# Fitting a nanobody to a mixed polar and nonpolar face of a NIPSNAP protein

The target, a NIPSNAP domain-containing protein from Geomicrobium, presents a helical face on which charged and hydrophobic side chains lie close together. A binder has to cover the nonpolar surface without burying a charge that has no partner. The binder here is a nanobody, numbered sequentially along its chain, as is the target.

Target sequence: MQIFMEYKVHDDYVVDYERLMPHIKEAMKQFNVRNYRAYKAFDQPNLFVEMFEVTNQQEYEYVKSSRRDENEPVFGKLAPLITKPLANMNCWAFIEQMENN

Starting nanobody: EVQLVESGGGLVQAGGFLRLSCELRGSIPHLHQMAWFRQAPGKEREFVAGMGFETKYAEFVKGRFTISRDNAKSTVYLQMSSLKPEDTAIYFCARARSMFDISEESSVKYWGRGTQVTVSS

The predicted pose of the binder on its target:
């Protein structure tokens, strides 16, 4: 499953966000995720997305619940930096479409 | 606008304890960059404890003070124990500009009015 986690960062906190991201990337290693990458949107100021893969729905729900938890030591530090409440951070799971002949 | 309101100061015997409170008023969604500073008469204001990216304590604290928070009440606490006469000071609640720079006086964006702590021998 391909996962996207998307959020917009307040203008005043972009520097703090950039300093936080190495810690988020390191903390993501506690999960069974693959091909983790973080991106800044080209077309929208302060819009960021994290992309990675998980094996199944159970793994997705575990990562999602941890990422949306303000009490997490690292992940919770994102809460003050983003424009939405952390509990409402956009999280989407996609399954690859099969090609037809 | 942000307003910081300290309480819980007072007169206490050496070896005693106090809990300081700092209520955050205004449109503030979090308590992730909060600190306590103190100023004794004739001295510079100095860092005591802070909650930023990591929780930090000044060396003179040596486990005697604990900073904590209650997000539901928008309140930060400083639990002080084993108090000494040299802890006598005005204690200020502070909010830093960044969660990464909470221990420098120059990094503070908002100050409270302070609360007096007096420790008698």

All structures and binding changes below are computed, and none is measured.

In the starting model, the binder's CDR3 runs along the target helix bearing D16, R19 and L20, and also reaches K77 and L81. CDR2 meets target L20 and H23, while CDR1 rests against P80. Each mutant is compared with its parent, the best design up to that point. Replacements always refer to the binder.

## G52F/R95K/R97K

G52 in CDR2 grazes target K77. In CDR3, R95 brushes target Y13, and R97 brushes Y13 and D16. This mutant is predicted to bind more weakly than the parent. F52 gains no real hold on K77, and neither lysine keeps a steady target contact. Lysine preserves the charge but lacks arginine's flat guanidinium group, which may matter near an aromatic ring, though the phenylalanine could equally be responsible.

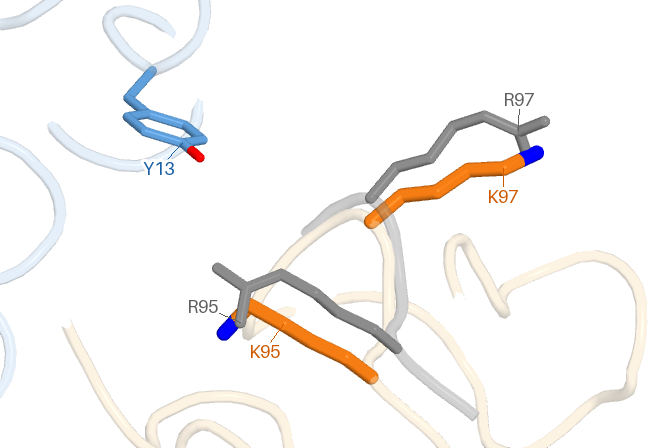
R97K and R95K near target Y13, with old side chains in gray, new ones in orange and target residues in blue. In every panel, a dashed line is a polar contact in that particular model; the discussion ignores those that don't recur across predictions.

## F53S

F53 in CDR2 lies against target L20 and H23. With F53S applied, predicted binding is greatly reduced, and the model cannot place the nanobody with confidence. Serine is small and polar, so it probably leaves bare the surface that the phenyl ring covers.

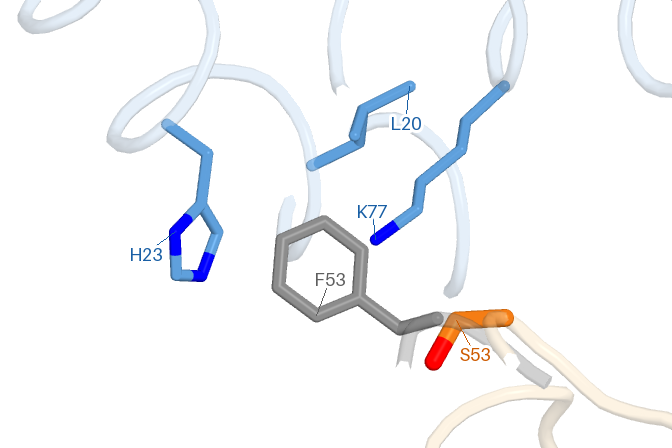
F53S with target L20, H23 and K77.

## Q33I/R95L/F100Q

Q33 in CDR1 and R95 in CDR3 both skim target Y13, while F100 in CDR3 sits against D16, R19 and L20. Given these replacements, the mutant is expected to fall far short of the parent. No reliable binding geometry emerges. Exchanging a well-seated ring for a flexible amide is a plausible cause, but the effects of Q33I and R95L cannot be separated from it.

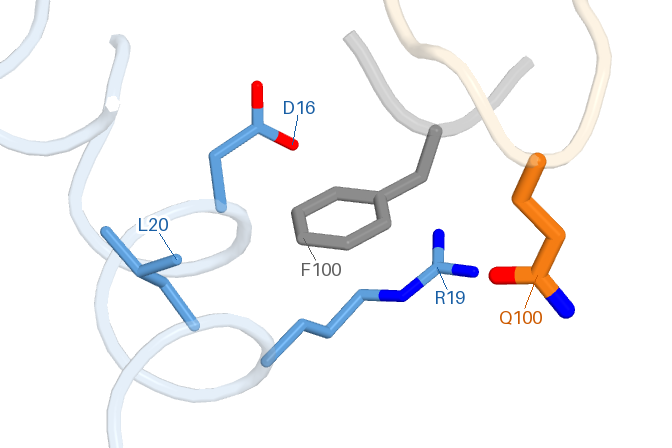
F100Q, laid onto the parent's pose, with target D16, R19 and L20.

## G52M/S98N/F100W

G52 lies at the fringe of target K77, S98 in CDR3 hydrogen-bonds to D16, and F100 covers D16, R19 and L20. The combination is computed to bind much more weakly than the parent, and its position on the target is uncertain. Every replacement adds bulk, so crowding is possible, although no single one can be blamed.

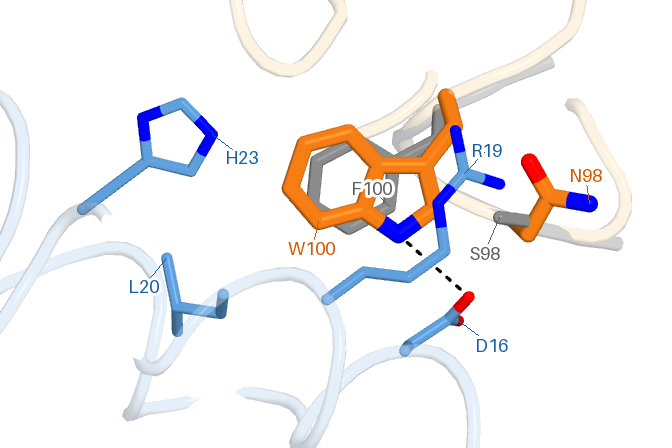
F100W and S98N with target D16, R19, L20 and H23.

## S98Y

The hydroxyl of S98 donates a hydrogen bond to target D16. With tyrosine in its place, modelled binding drops sharply and no dependable pose is found. Tyrosine also has a hydroxyl, but carries it at the far end of a rigid ring. The likely lesson is that D16 needs a partner of the right reach, and the functional group alone is not enough.

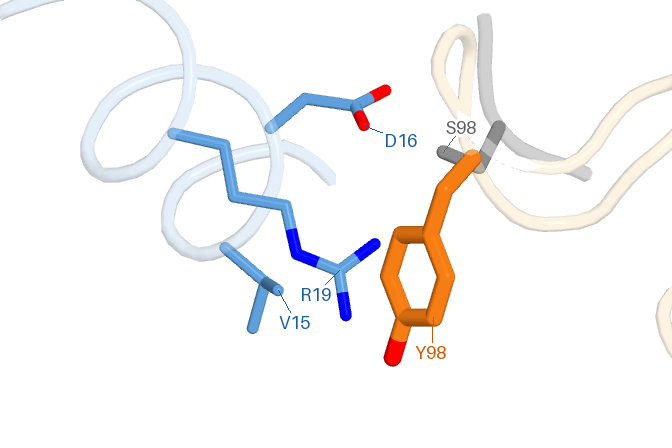
S98Y with target V15, D16 and R19.

## F53L

The ring of F53 rests on target L20 and H23. Given F53L, the nanobody is expected to bind far less well than the parent, and it has no well-defined placement. Leucine keeps the hydrophobic character but is smaller and branched. Together with the serine result, this suggests that the position depends on the size or flat shape of phenylalanine.

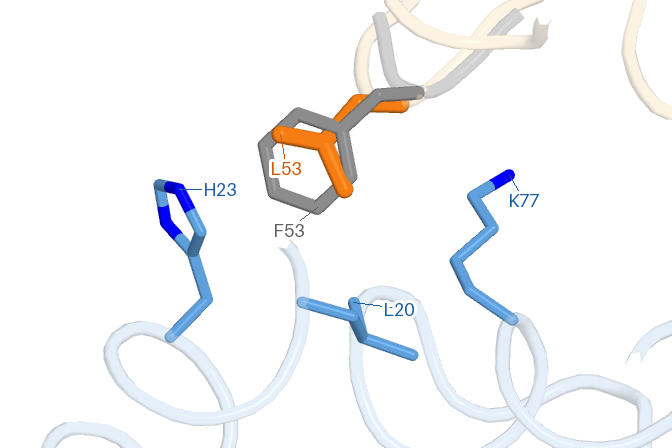
F53L with target L20, H23 and K77.

## G52E

G52 makes only glancing contact with target K77. The glutamate mutant is predicted to bind much more weakly than the parent, and the model settles on no trustworthy complex. An acid near a lysine might suggest a salt bridge, but proximity does not ensure the geometry. Glycine may be needed for the CDR2 backbone shape, or there may be little room for a side chain. Either would fit the phenylalanine and methionine mutants too.

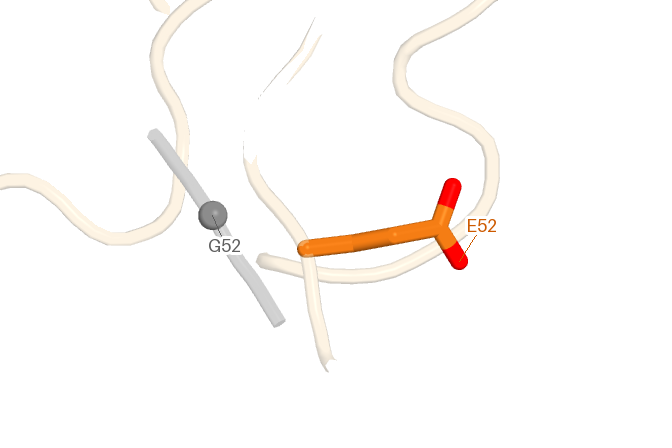
G52E, with no target residue close enough to be drawn.

## H32N/Q33N/M99L

In CDR1, H32 leans on target P80 and Q33 grazes Y13. M99 in CDR3 lies against K77 and L81, and its backbone hydrogen-bonds to D16. With all three replaced, computed binding is severely reduced and the pose becomes uncertain. Each new side chain has less reach than the old one, so the loops may no longer fill the space against the target. The individual contributions are unresolved.

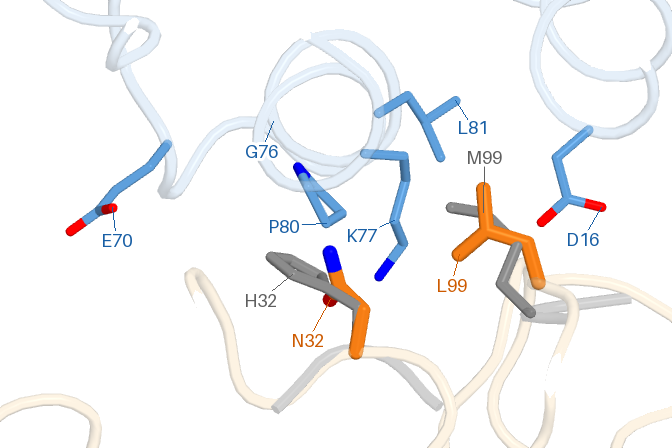
M99L and H32N with target D16, E70, G76, K77, P80 and L81.

## I28E

I28 in CDR1 has no persistent contact with the target. Given I28E, the mutant is expected to surpass the parent. E28 makes no persistent contact either, so the interface does not explain the gain. An indirect effect on loop shape or overall charge is conceivable. I28E is carried forward in the new parent.

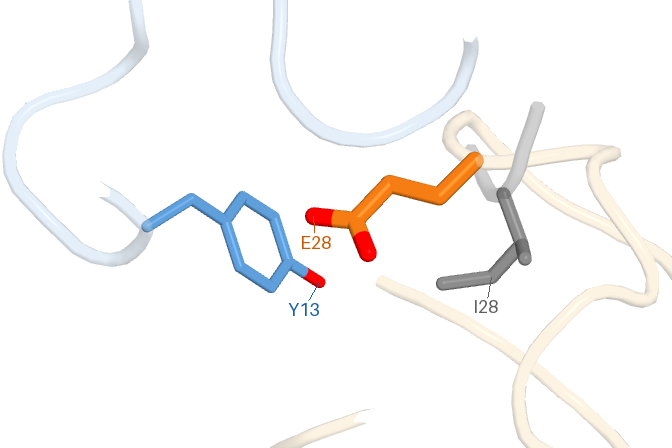
I28E with target Y13.

## F100W

F100 lies across target D16, R19 and L20. The tryptophan mutant is predicted to bind more weakly than the parent. W100 keeps those neighbors, extends to H23 and hydrogen-bonds to the backbone of D16, but binder M99 loses its own backbone hydrogen bond to D16. With these neighboring binder residues, the larger ring may displace CDR3 enough to cost more than it adds. The parent keeps F100.

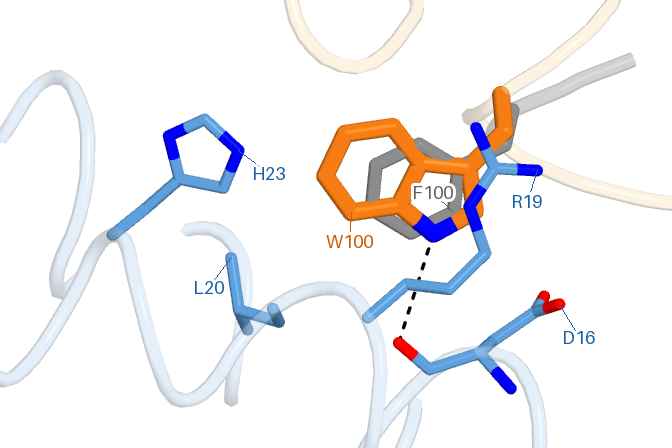
F100W with target D16, R19, L20 and H23.

## E54D/M99L/F100W

E54 in CDR2 has no lasting target contact. M99 touches target K77 and L81 and bonds through its backbone to D16, while F100 covers D16, R19 and L20. With these replacements applied, predicted binding falls steeply, leaving no credible pose. The loss exceeds that of F100W alone, which implicates E54D, M99L or their interplay with the tryptophan. Leucine at 99 is a suspect, since the earlier mutant containing it also fares badly.

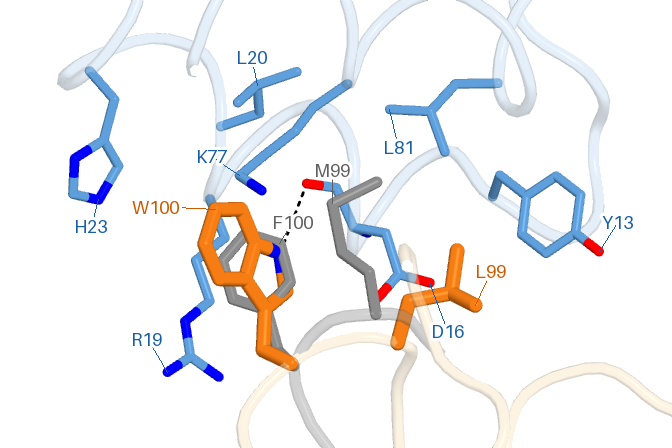
F100W and M99L with target Y13, D16, R19, L20, H23, K77 and L81.

## F100Y

F100 presents an unsubstituted ring to target D16, R19 and L20. Given the extra hydroxyl of F100Y, the mutant is expected to fall short of the parent. Y100 stays against D16 and R19 but now meets L20 through a hydrogen bond to its backbone, and binder H30 picks up target A79. The new bond may not repay the cost of desolvating the hydroxyl and loosening nonpolar contact with L20.

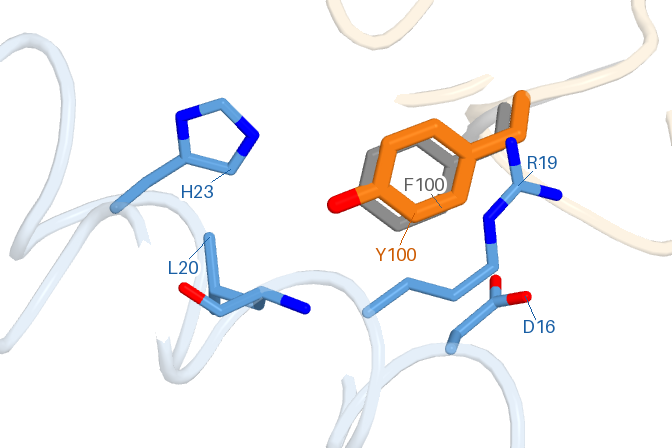
F100Y with target D16, R19, L20 and H23.

## F53L

F53 still contacts target L20 and H23 in the parent carrying E28. Here too, the leucine mutant is computed to bind far more weakly, though this time its contacts can be read. L53 keeps H23 but trades L20 for K77. Binder H32 settles against target G76 and hydrogen-bonds to its backbone, the backbone of G52 bonds to K77, and M99 loses its backbone bond to D16. The smaller side chain seems to let the interface rearrange at the expense of CDR3's hold.

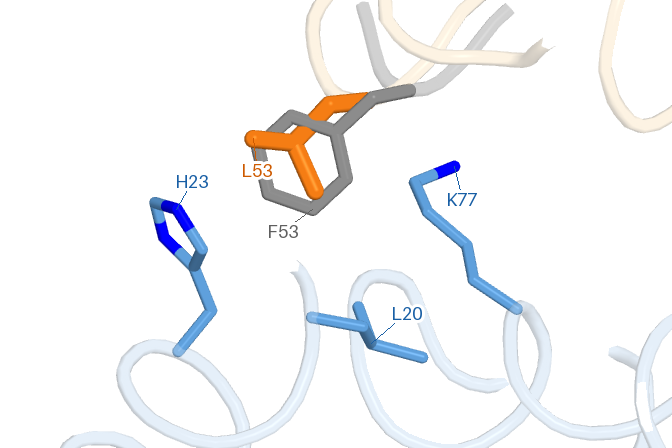
F53L beside target L20, H23 and K77.

## Q33P/M99Y/F100W

In this parent, Q33 hydrogen-bonds to target Y13. M99 contacts K77 and L81, with its backbone bonded to D16, and F100 covers D16, R19 and L20. With the three replacements applied, predicted binding is greatly enhanced.

The nanobody shifts on the target. P33 rests against Y13, and Y99 spans Y13, P80 and L81 while retaining the backbone bond to D16. W100 covers D16, R19, L20 and H23 and hydrogen-bonds to the D16 backbone. Binder H30 gains target H10, and H32 leaves P80 to lie against Y13 and hydrogen-bond to it. F53 moves from L20 and H23 to K77 and L81.

A likely explanation is that the rings now cluster around Y13, in a pose that accommodates tryptophan without sacrificing the bond from residue 99. Since F100W alone is unfavorable, the gain needs at least one of its companions, but the credit cannot be divided further. All three replacements pass into the new parent.

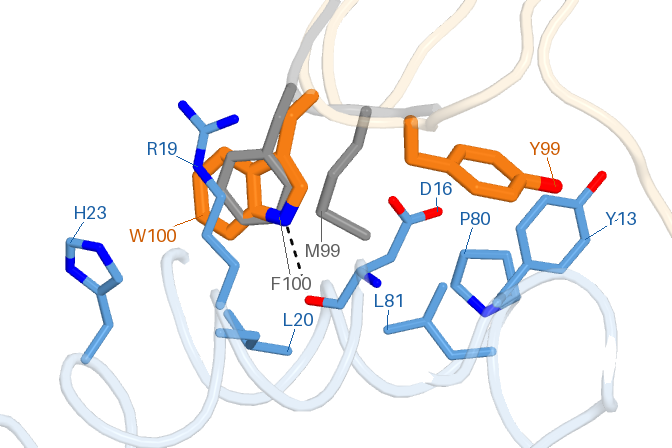
M99Y and F100W with target Y13, D16, R19, L20, H23, P80 and L81.

## E54N

E54 now just reaches target K77. Given E54N, the mutant is expected to roughly equal the parent. N54 makes the same marginal contact, which suggests that the negative charge contributes little despite the nearby lysine. The parent keeps E54.

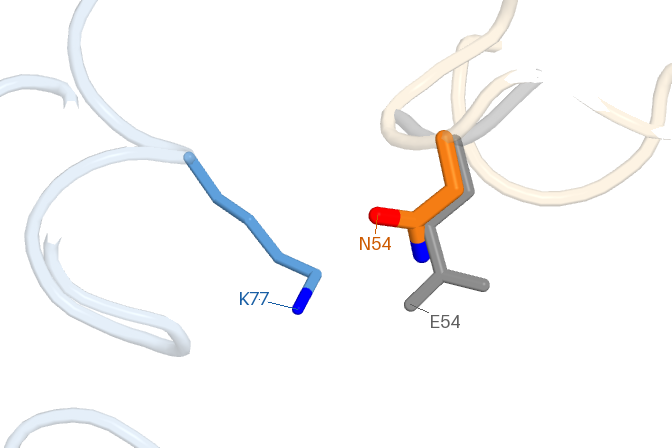
E54N with target K77.

## S106G

S106 in CDR3 makes no regular contact with the target. The glycine mutant is predicted to bind about as strongly as the parent. G106 also stays clear of the target, and the added backbone freedom appears to matter little here. The replacement is not retained.

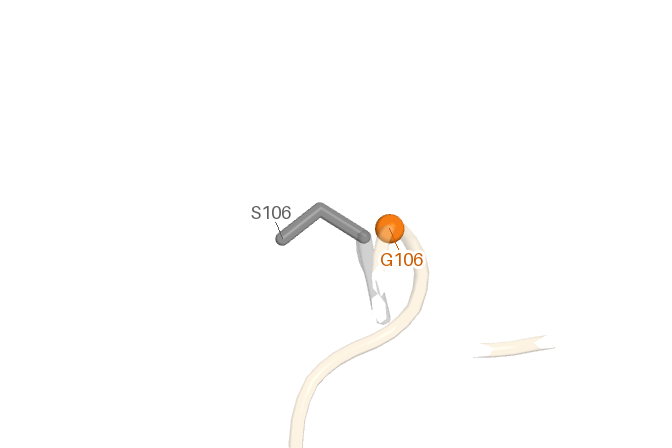
S106G, with no target residue near enough to be shown.

## L31I

L31 in CDR1 lightly touches target Y13. With L31I applied, modelled binding is maintained. I31 brushes both Y13 and P80, but neither contact is substantial, so moving the branch point probably changes little buried surface. L31 stays in the parent.

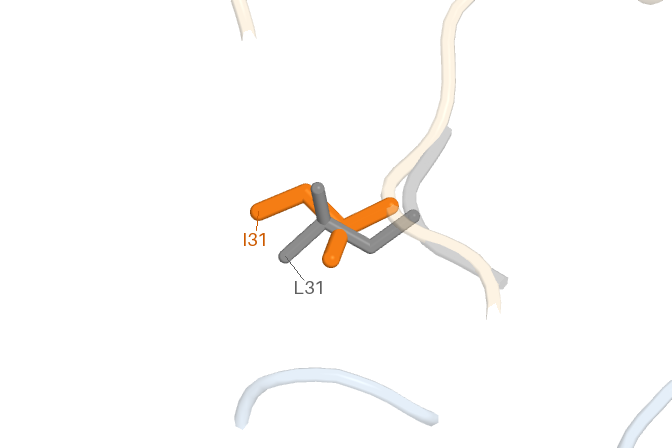
L31I, with no target residue within drawing range.

## E54N/I102V/S106G

E54 skims target K77, while I102 and S106 in CDR3 have no steady target partners. Given these replacements, the mutant is expected to match the parent approximately. None of the new residues holds a lasting contact, consistent with conservative changes being tolerated outside the interface core. The parent is unchanged.

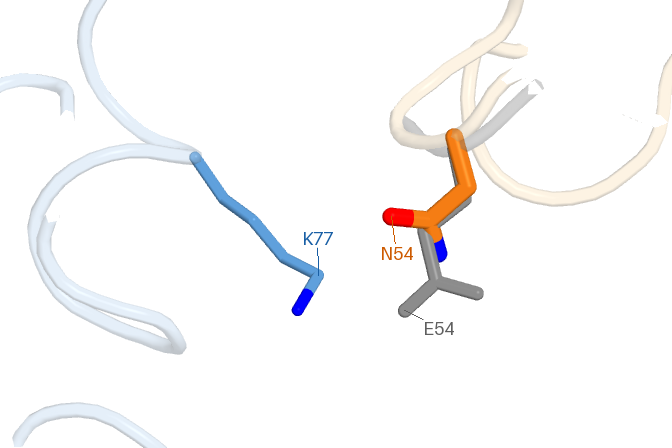
E54N near target K77.

## L31Y/P33T/F53Y

L31 grazes target Y13, P33 sits firmly against it, and F53 lies on K77 and L81. This mutant is predicted to bind much more weakly than the parent and cannot be placed reliably. Threonine removes proline's backbone constraint, Y31 adds bulk, and Y53 brings a hydroxyl toward a largely nonpolar contact. Any of these could upset the fit, and none is isolated.

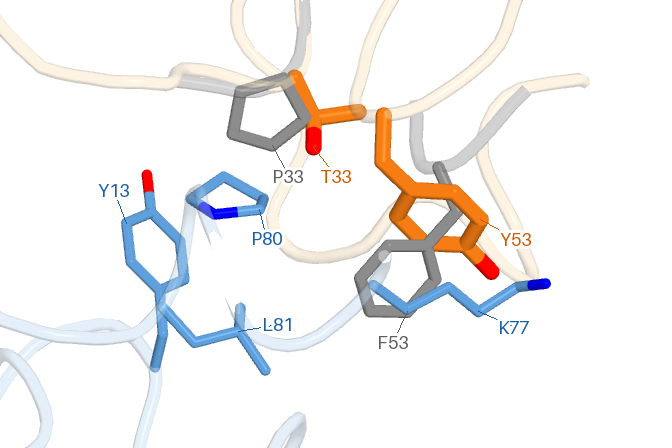
F53Y and P33T, laid onto the parent's pose, with target Y13, K77, P80 and L81.

## The resulting design

The best design overall carries I28E/Q33P/M99Y/F100W. It is predicted to bind far more strongly than the starting nanobody, with a confidently modelled interface.

Final nanobody: EVQLVESGGGLVQAGGFLRLSCELRGSEPHLHPMAWFRQAPGKEREFVAGMGFETKYAEFVKGRFTISRDNAKSTVYLQMSSLKPEDTAIYFCARARSYWDISEESSVKYWGRGTQVTVSS

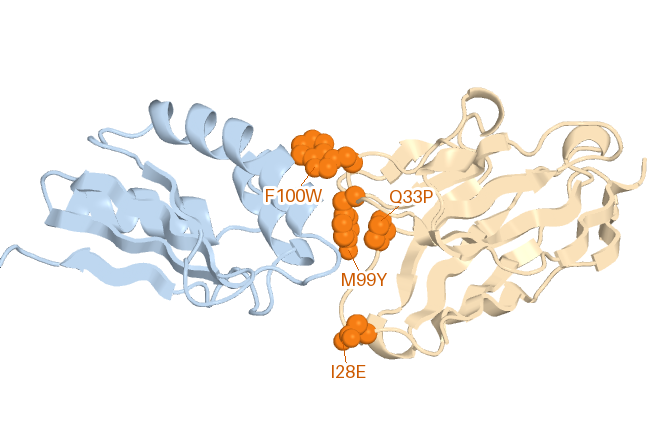
The whole final complex, with the target in pale blue, the binder in pale orange and the side chains that differ from the start as orange spheres.

## What this target wants

Along the helix from target D16 to H23, the predictions favor a CDR3 that pairs polar groups precisely and covers the rest with a ring. D16 takes hydrogen bonds from the short side chain of binder S98 and the backbone of residue 99. Binder D101 forms a salt bridge with target R19, and in the adjoining loop target D12 forms one with binder R95. Position 100 suits an aromatic: phenylalanine in the original pose, and tryptophan when accompanied by P33 and Y99.

The predictions also favor surrounding target Y13 with rings, supplied by binder H30, H32, P33 and Y99. Y99 bridges from there to target P80 and L81, beside F53 on K77 and L81. Glutamate at binder position 28 is preferred to isoleucine for reasons the contacts do not reveal, while positions 31, 54, 102 and 106 tolerate modest changes without predicted benefit.

The modelled results argue against shrinking F53, enlarging S98, adding a side chain at G52 or replacing F100 on its own. Leucine at 99 is also doubtful, though it appears only in combinations. An extra hydrogen bond does not by itself improve predicted binding here, and a larger ring is best judged together with its neighbors and with its effect on the existing bonds to target D16.